Scientist: This site on the DUF5678 domain-containing protein from Candidatus Desantisbacteria mixes greasy side chains, charged ones and exposed strand backbone. How does a nanobody satisfy all three?

The target is: MTKPRKKSKRISNAEWIRRHLGELVDKHVGKYAIVANGEVFIGQDPVVLEEEAIRKHPGAKLTGLPIPRREDFQCAL

The starting nanobody is: QVQLVESGGGSVQAGGSLRLSCAASGSSFSLLLAGWFRQAPGKEREGVAALRVDDGRTYYANSVKGRFTVSLDNAKNTVYLQMNSLKPEDTALYYCAALLLVRTDRGFEWFYDYWGQGTQVTVSA

Co-folded model of the target and the binder:
Amino acid sequence: MTKPRKKSKRISNAEWIRRHLGELVDKHVGKYAIVANGEVFIGQDPVVLEEEAIRKHPGAKLTGLPIPRREDFQCAL
Amino acid sequence: QVQLVESGGGSVQAGGSLRLSCAASGSSFSLLLAGWFRQAPGKEREGVAALRVDDGRTYYANSVKGRFTVSLDNAKNTVYLQMNSLKPEDTALYYCAALLLVRTDRGFEWFYDYWGQGTQVTVSA
């Protein structure tokens, strides 16, 4: 550890997804989620979601998830 | 490149045990979910056991509760399925699957489903 953080920072997109996975599966099975700057974009078409996320958050890192289908991981969801 | 490699399948008599392993290889990745699935001839694939990495929650299909145990060795990036008290109805091709974070061809990050090739488990009466 070189030094402590000076300020609270926005969590990573991947960490956001980890924290909200249960809700995403419960409410949005079969959809896609894209996270940028702490905002999530959810819908059926990931190309549309990418375009929206880029437009609202130009230059931001995007992290996407095909929200797991019940058949693929149903025993864990 | 990330790969899932399964091992530990084989033939065993009813009442026996097997331990399946699923090693995730690659430089670096973030694991979200890992699970074991099986498919018997003429049947649809079904979930057997799974692990959520974020809270350590496990899940088991009713047909395997008390007999199978899923676990993760973070140091080895390996998911295990310990199968005890095996029955002929457990005969199937067993798959490991996981959601792993990777960089896409557009430079964004994306969680993808990765599936192993499967390992055969055969339980004789």

Colleague: Numbering runs sequentially along each chain. At the start, binder CDR3 pairs with the target strand around L62 and G64, while the framework meets target D72 and F73. Every structure and outcome here comes from prediction, with no binding measured.

Scientist: The first trial is D54G/F108I. Binder D54 in CDR2 touches target R18, and F108 in CDR3 lies against target E50, I54 and L62. True or false: the variant binds less well than the starting design.

Colleague: False; it is predicted to bind better, and becomes the parent, the best design so far. I108 keeps target E50 and L62, G54 has no steady partner, and binder R45 loses both its salt bridge to target D72 and its proximity to the like-charged target R69. The contacts don't explain the gain or assign it to either swap.

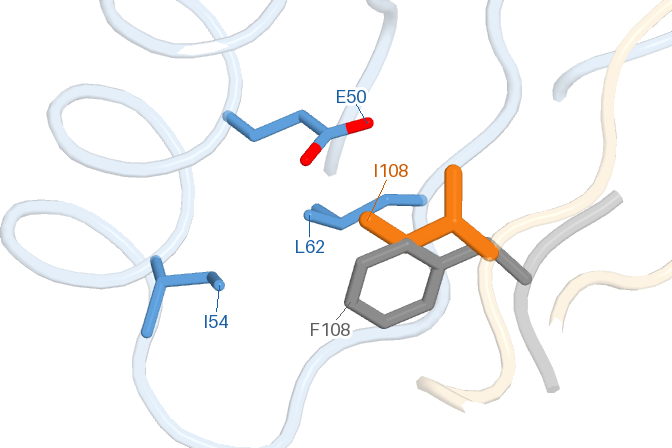
F108I beside target E50, I54 and L62, with the old side chain gray, the new one orange and the target blue. Each close-up shows one of several predicted models, with close polar atoms joined by dashes; the discussion ignores those that don't recur across predictions.

Scientist: Does L101V/I108L improve affinity? In CDR3, L101 grazes target T63, and I108 rests on target E50 and L62.

Colleague: No, predicted affinity drops sharply, with no reliable binding arrangement. Both swaps preserve greasiness, so shape or branching may matter, though either could be responsible.

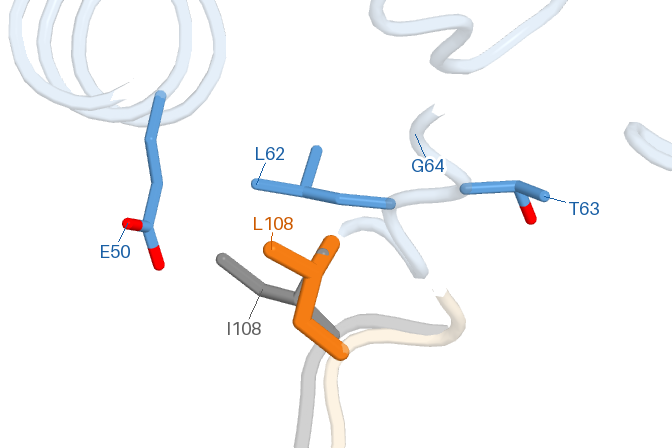
I108L with target E50, L62, T63 and G64.

Scientist: D113 in CDR3 touches target Q74 and sits near the like-charged target D72. With D113V, should we expect improvement?

Colleague: No, expect a decline. The binder shifts, V113 only brushes target F73, binder F37 loses that ring, and binder W110 loses a hydrogen bond to target E50. Removing a repulsion apparently doesn't pay for the rearrangement.

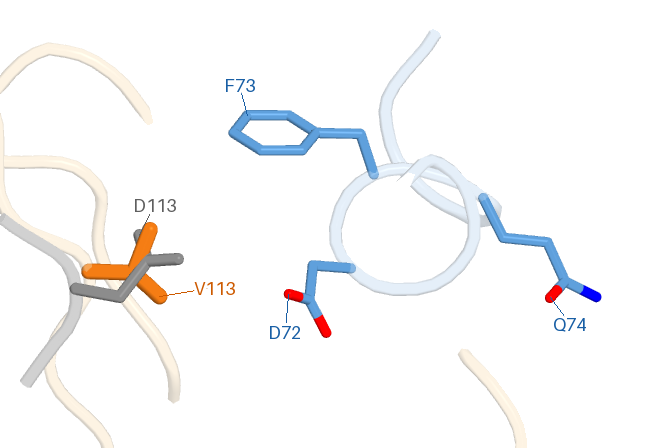
D113V with target D72, F73 and Q74.

Scientist: F111 in CDR3 nestles among target A14, I17, T63 and L65, and pairs its backbone with target G64. Say whether F111N hurts or helps.

Colleague: It hurts badly in the model, which finds no convincing complex. A small polar amide probably cannot replace a ring on this largely greasy patch.

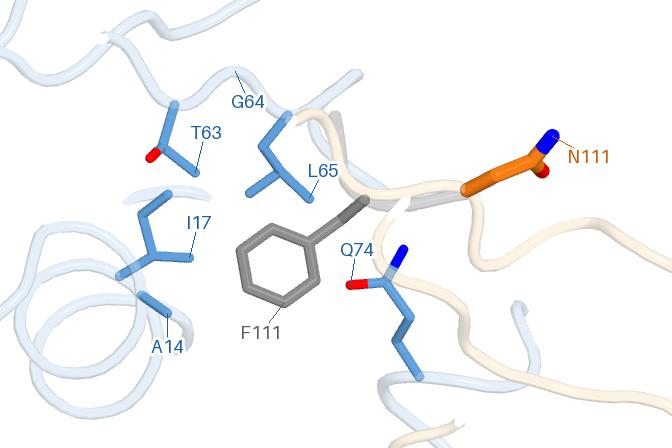
F111N laid onto the earlier design's pose, with target A14, I17, T63, G64, L65 and Q74.

Scientist: Good or bad for binding: F111L, putting leucine in place of the same ring?

Colleague: Very bad, by prediction, and again the binder has no dependable placement. Since leucine fails as asparagine does, the patch likely needs phenylalanine's size and flat shape as well as its hydrophobicity.

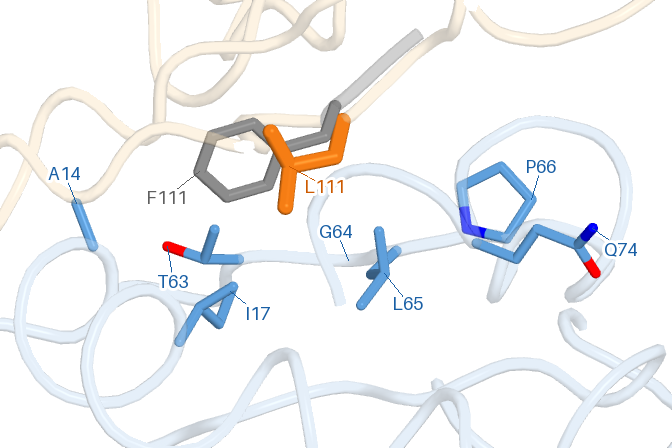
F111L with target A14, I17, T63, G64, L65, P66 and Q74.

Scientist: In CDR3, A98 skims target F73. W110 covers target Y32, I34, P46 and G64 through P66, and hydrogen bonds to target E50. Is A98I/W110T harmful or helpful?

Colleague: Very harmful, as modelled; no trustworthy complex emerges. Losing tryptophan's broad surface is a plausible cause, but crowding by I98 could contribute.

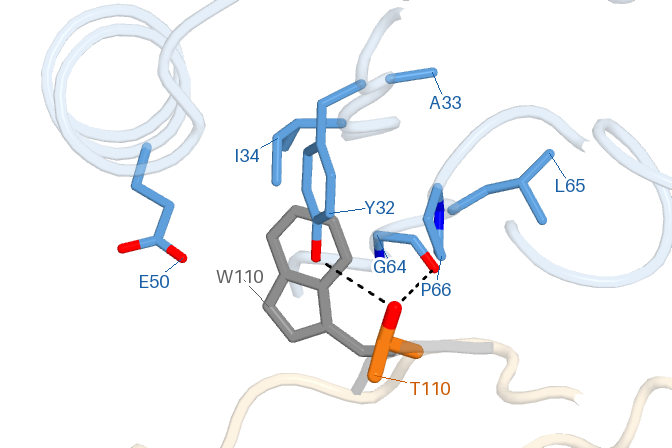
W110T with target Y32, A33, I34, E50, G64, L65 and P66.

Scientist: E109 in CDR3 pairs its backbone with target L62 and G64, and D113 still lies by target D72 and Q74. True or false: E109T/D113S weakens binding.

Colleague: True, predicted binding is far weaker, and the pose is uncertain. Threonine has the same backbone bonding groups, so the old contacts offer little explanation. The loop's shape might depend on either acidic side chain.

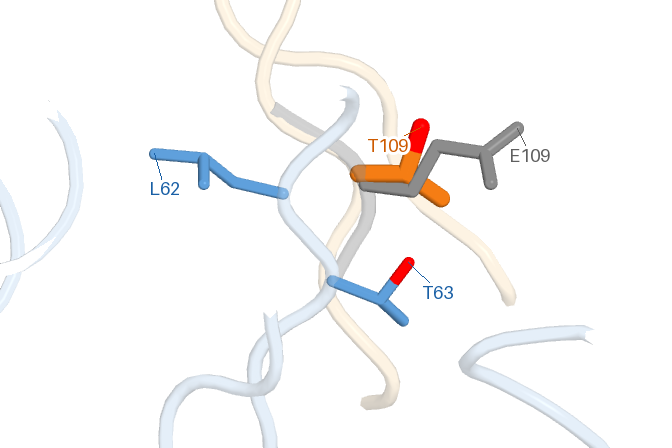
E109T with target L62 and T63.

Scientist: G107 in CDR3 has no lasting contact with the target. Tell me whether G107R raises affinity.

Colleague: Yes, computed affinity rises, making this the parent. R107 lies along target I54, G59 and A60, hydrogen bonds to the backbone of target H57 and A60, and pairs its own backbone with target L62. Arginine's reach and donor groups suit exposed carbonyls, and the extended strand pairing probably helps, even though binder W110 loses its bond to target E50.

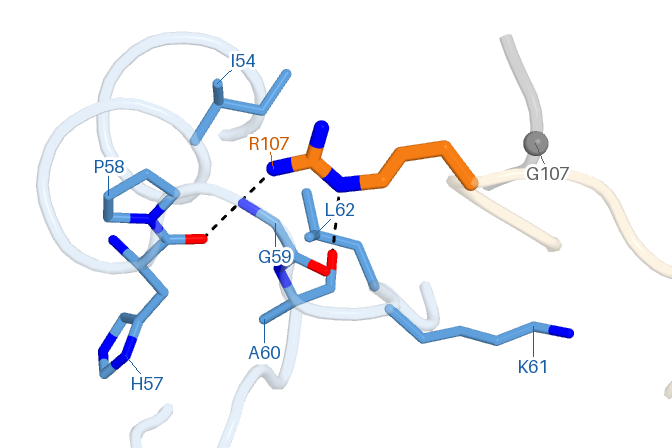
G107R with target I54 and H57 through L62.

Scientist: In CDR2, R52 now touches target L21, and V53 touches target R18. Should we expect R52L/V53T to improve the binder?

Colleague: Yes, improvement is expected, and both swaps carry forward. Each position keeps its partner, and binder R57 gains a salt bridge to target D26. Leucine plausibly suits a greasy neighbor better than arginine does, but this trial can't divide the credit.

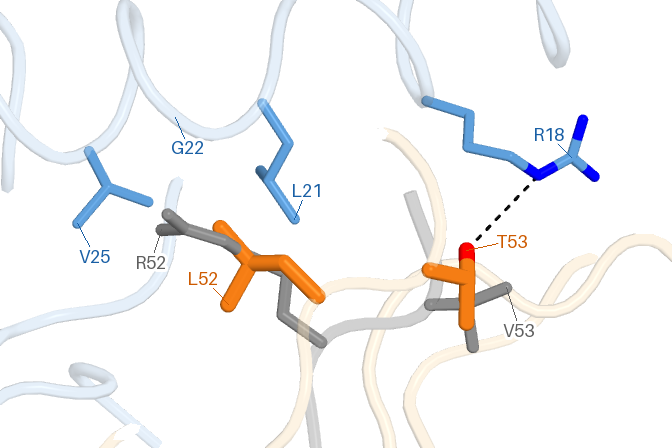
R52L/V53T with target R18, L21, G22 and V25.

Scientist: G35, in CDR1, makes no steady target contact. Does G35N hurt or help?

Colleague: Neither, by prediction, so the parent stays. Binder A61 picks up target C75, but N35 finds no partner, which may be why it matters little.

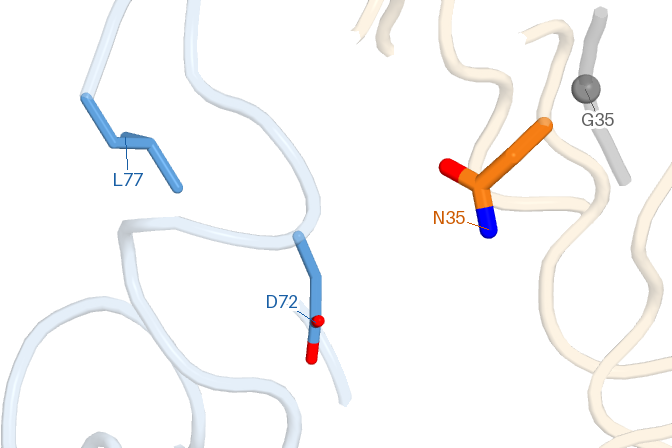
G35N with target D72 and L77.

Scientist: Also in CDR1, S30 brushes target A14 and L33 leans on target P68. Is S30K/L33A good or bad for binding?

Colleague: Neither good nor bad in the model, and it isn't kept. K30 forms a salt bridge with target E15 but approaches the positive target R18, while A33 leaves P68 and just reaches target L21. Gains and losses may cancel.

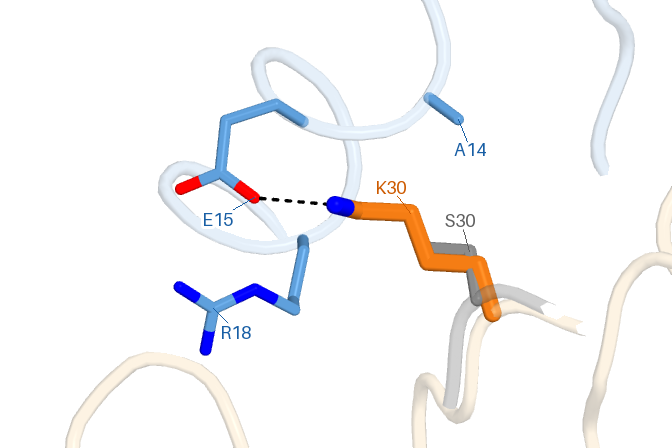
S30K with target A14, E15 and R18.

Scientist: Y59 in CDR2 contacts target Q74 and C75, and binder I108 still meets target E50 and L62. Is Y59G/I108T harmful or helpful to the complex?

Colleague: Roughly neutral, as computed; the parent stands. Binder G59 hardly reaches target A76, while T108 retains both partners and hydrogen bonds to E50. Threonine branches like isoleucine, which may preserve the fit, although its new bond could mask a cost of losing tyrosine.

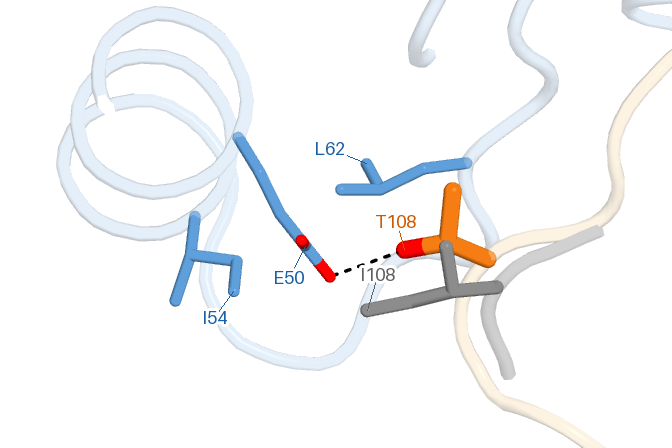
I108T with target E50, I54 and L62.

Scientist: L32 in CDR1 touches target I17, R18, L21 and L65, and binder L52 also touches L21. True or false: with L32F/L52G, binding falls below the parent's.

Colleague: True, it is predicted to bind less well. F32 sits on target A14, I17 and R18, G52 loses contact, and the binder moves, breaking the salt bridge from its R57 to target D26. Extra bulk at 32, lost packing at 52, or both could be the cause.

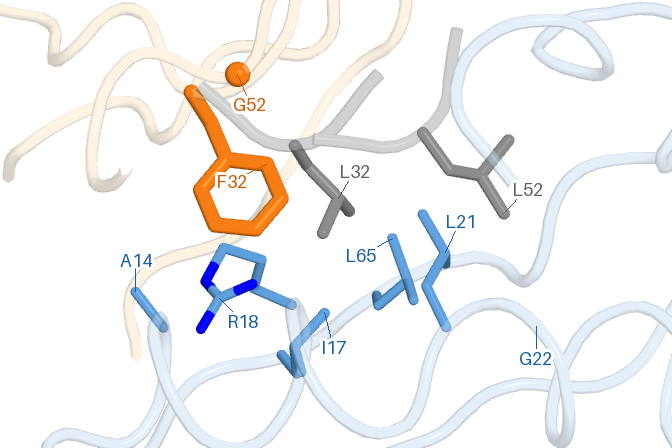
L32F/L52G with target A14, I17, R18, L21, G22 and L65.

Scientist: Does affinity improve with L52F, replacing the leucine that rests on target L21?

Colleague: No, modelled affinity is steady, so leucine stays. F52 adds target G22, V25 and R70, while binder A50 loses target F73. There seems to be room for a ring, but no net reward.

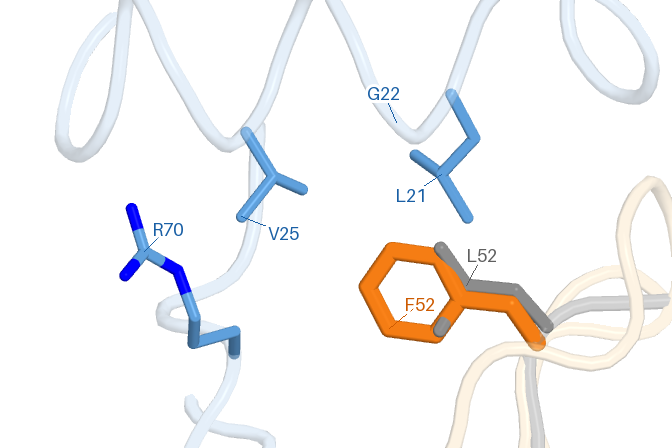
L52F with target L21, G22, V25 and R70.

Scientist: Take binder L32 again, against target I17, R18, L21 and L65. Would you expect L32A to improve things?

Colleague: Yes, expect an improvement; this is the new parent. A32 only grazes target R18 and L21, so added contact can't explain it. Perhaps a small residue lets the neighboring loops settle, which would also fit the decline in the variant carrying F32.

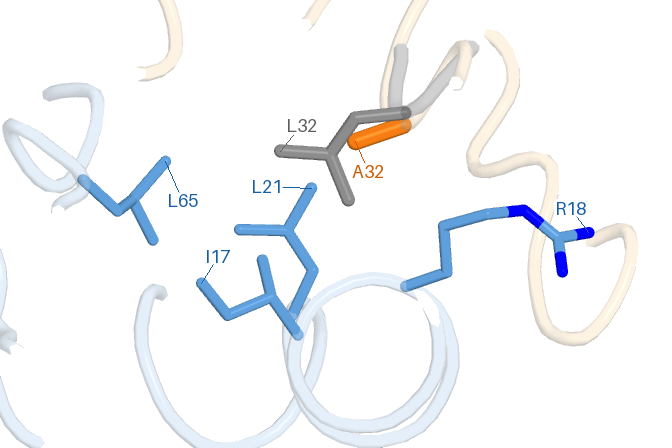
L32A with target I17, R18, L21 and L65.

Scientist: Binder T53 now hydrogen bonds to target R18 through both backbone and side chain. Say whether reverting it, T53V, hurts or helps.

Colleague: Neither, the prediction says, and threonine stays. V53 has only a glancing contact with R18. Those bonds apparently add little, perhaps because water competes for them.

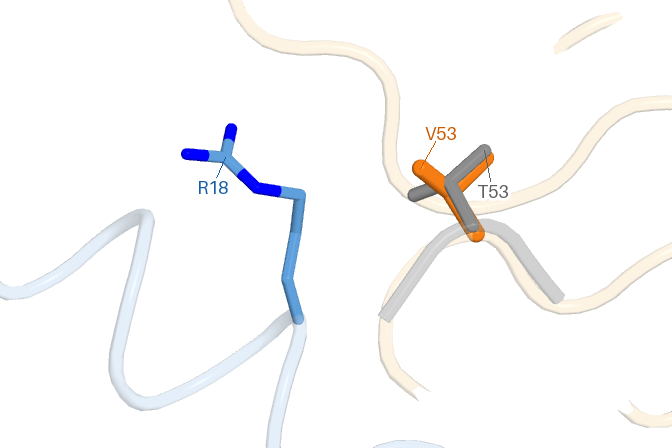
T53V with target R18.

Scientist: In CDR3, A97 has no steady partner, while W110 spreads across target Y32, I34, P46 and G64 through P66. Good or bad: A97I/W110L?

Colleague: Bad for predicted binding. L110 keeps only target G64, I97 gains nothing, and binder L99 loses target P68. Leucine is probably too small to cover this surface, though the swap at 97 may share the blame.

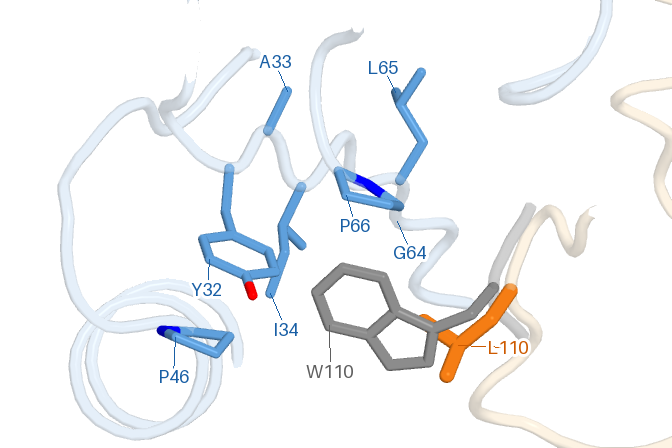
W110L with target Y32, A33, I34, P46, G64, L65 and P66.

Scientist: L99 in CDR3 contacts target L65 and P68. Binder R107 touches target G59 and bonds to the backbone of target A60 and L62. Is L99I/R107Y harmful or helpful?

Colleague: About neutral in the model, so the parent remains. I99 keeps only P68. Y107 gives up G59 and A60 but lies on target I54 and L62, hydrogen bonds to target E50 and preserves the backbone pairing. That pairing, shared by arginine and tyrosine, may be what counts.

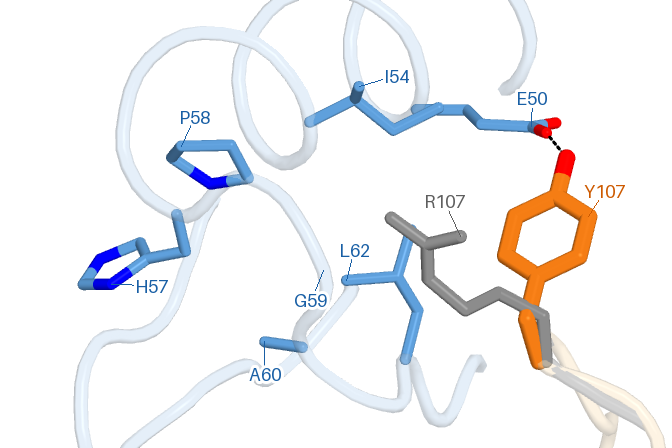
R107Y with target E50, I54, H57 through A60, and L62.

Scientist: Which design is best overall, and what does this target want?

Colleague: The best carries L32A/R52L/V53T/D54G/G107R/F108I. It is predicted to bind far better than the start, with a confidently modelled interface.

Its sequence is: QVQLVESGGGSVQAGGSLRLSCAASGSSFSLALAGWFRQAPGKEREGVAALLTGDGRTYYANSVKGRFTVSLDNAKNTVYLQMNSLKPEDTALYYCAALLLVRTDRRIEWFYDYWGQGTQVTVSA

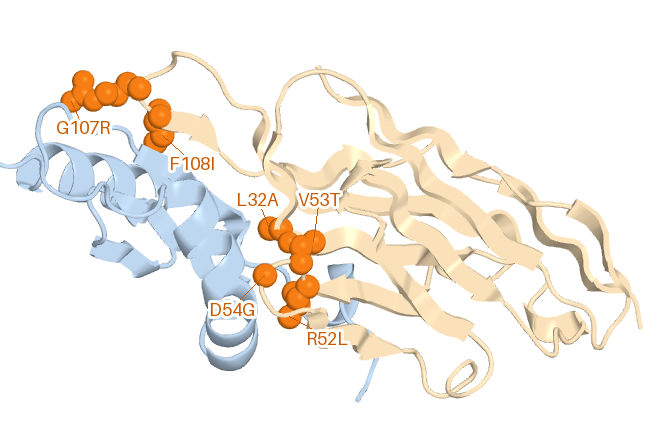
The final complex, with the target pale blue, the binder pale orange and side chains changed from the start as orange spheres.

Colleague: The predictions favor a CDR3 that pairs with the backbone of target L62 and G64 through binder positions 107, 109 and 111. They favor phenylalanine at 111 against target A14, I17 and L65, and probably tryptophan at 110 across target Y32, I34 and P66. Binder 107 suits a large side chain that donates hydrogen bonds, and 108 accepts isoleucine or threonine. Around target R18 and L21, they favor a small residue at binder 32 and leucine or phenylalanine at 52.

They argue against shrinking either CDR3 aromatic, and against replacing binder D113 merely to remove a repulsion. Swaps that look conservative deserve caution, and an extra salt bridge or hydrogen bond is no guarantee of better predicted binding.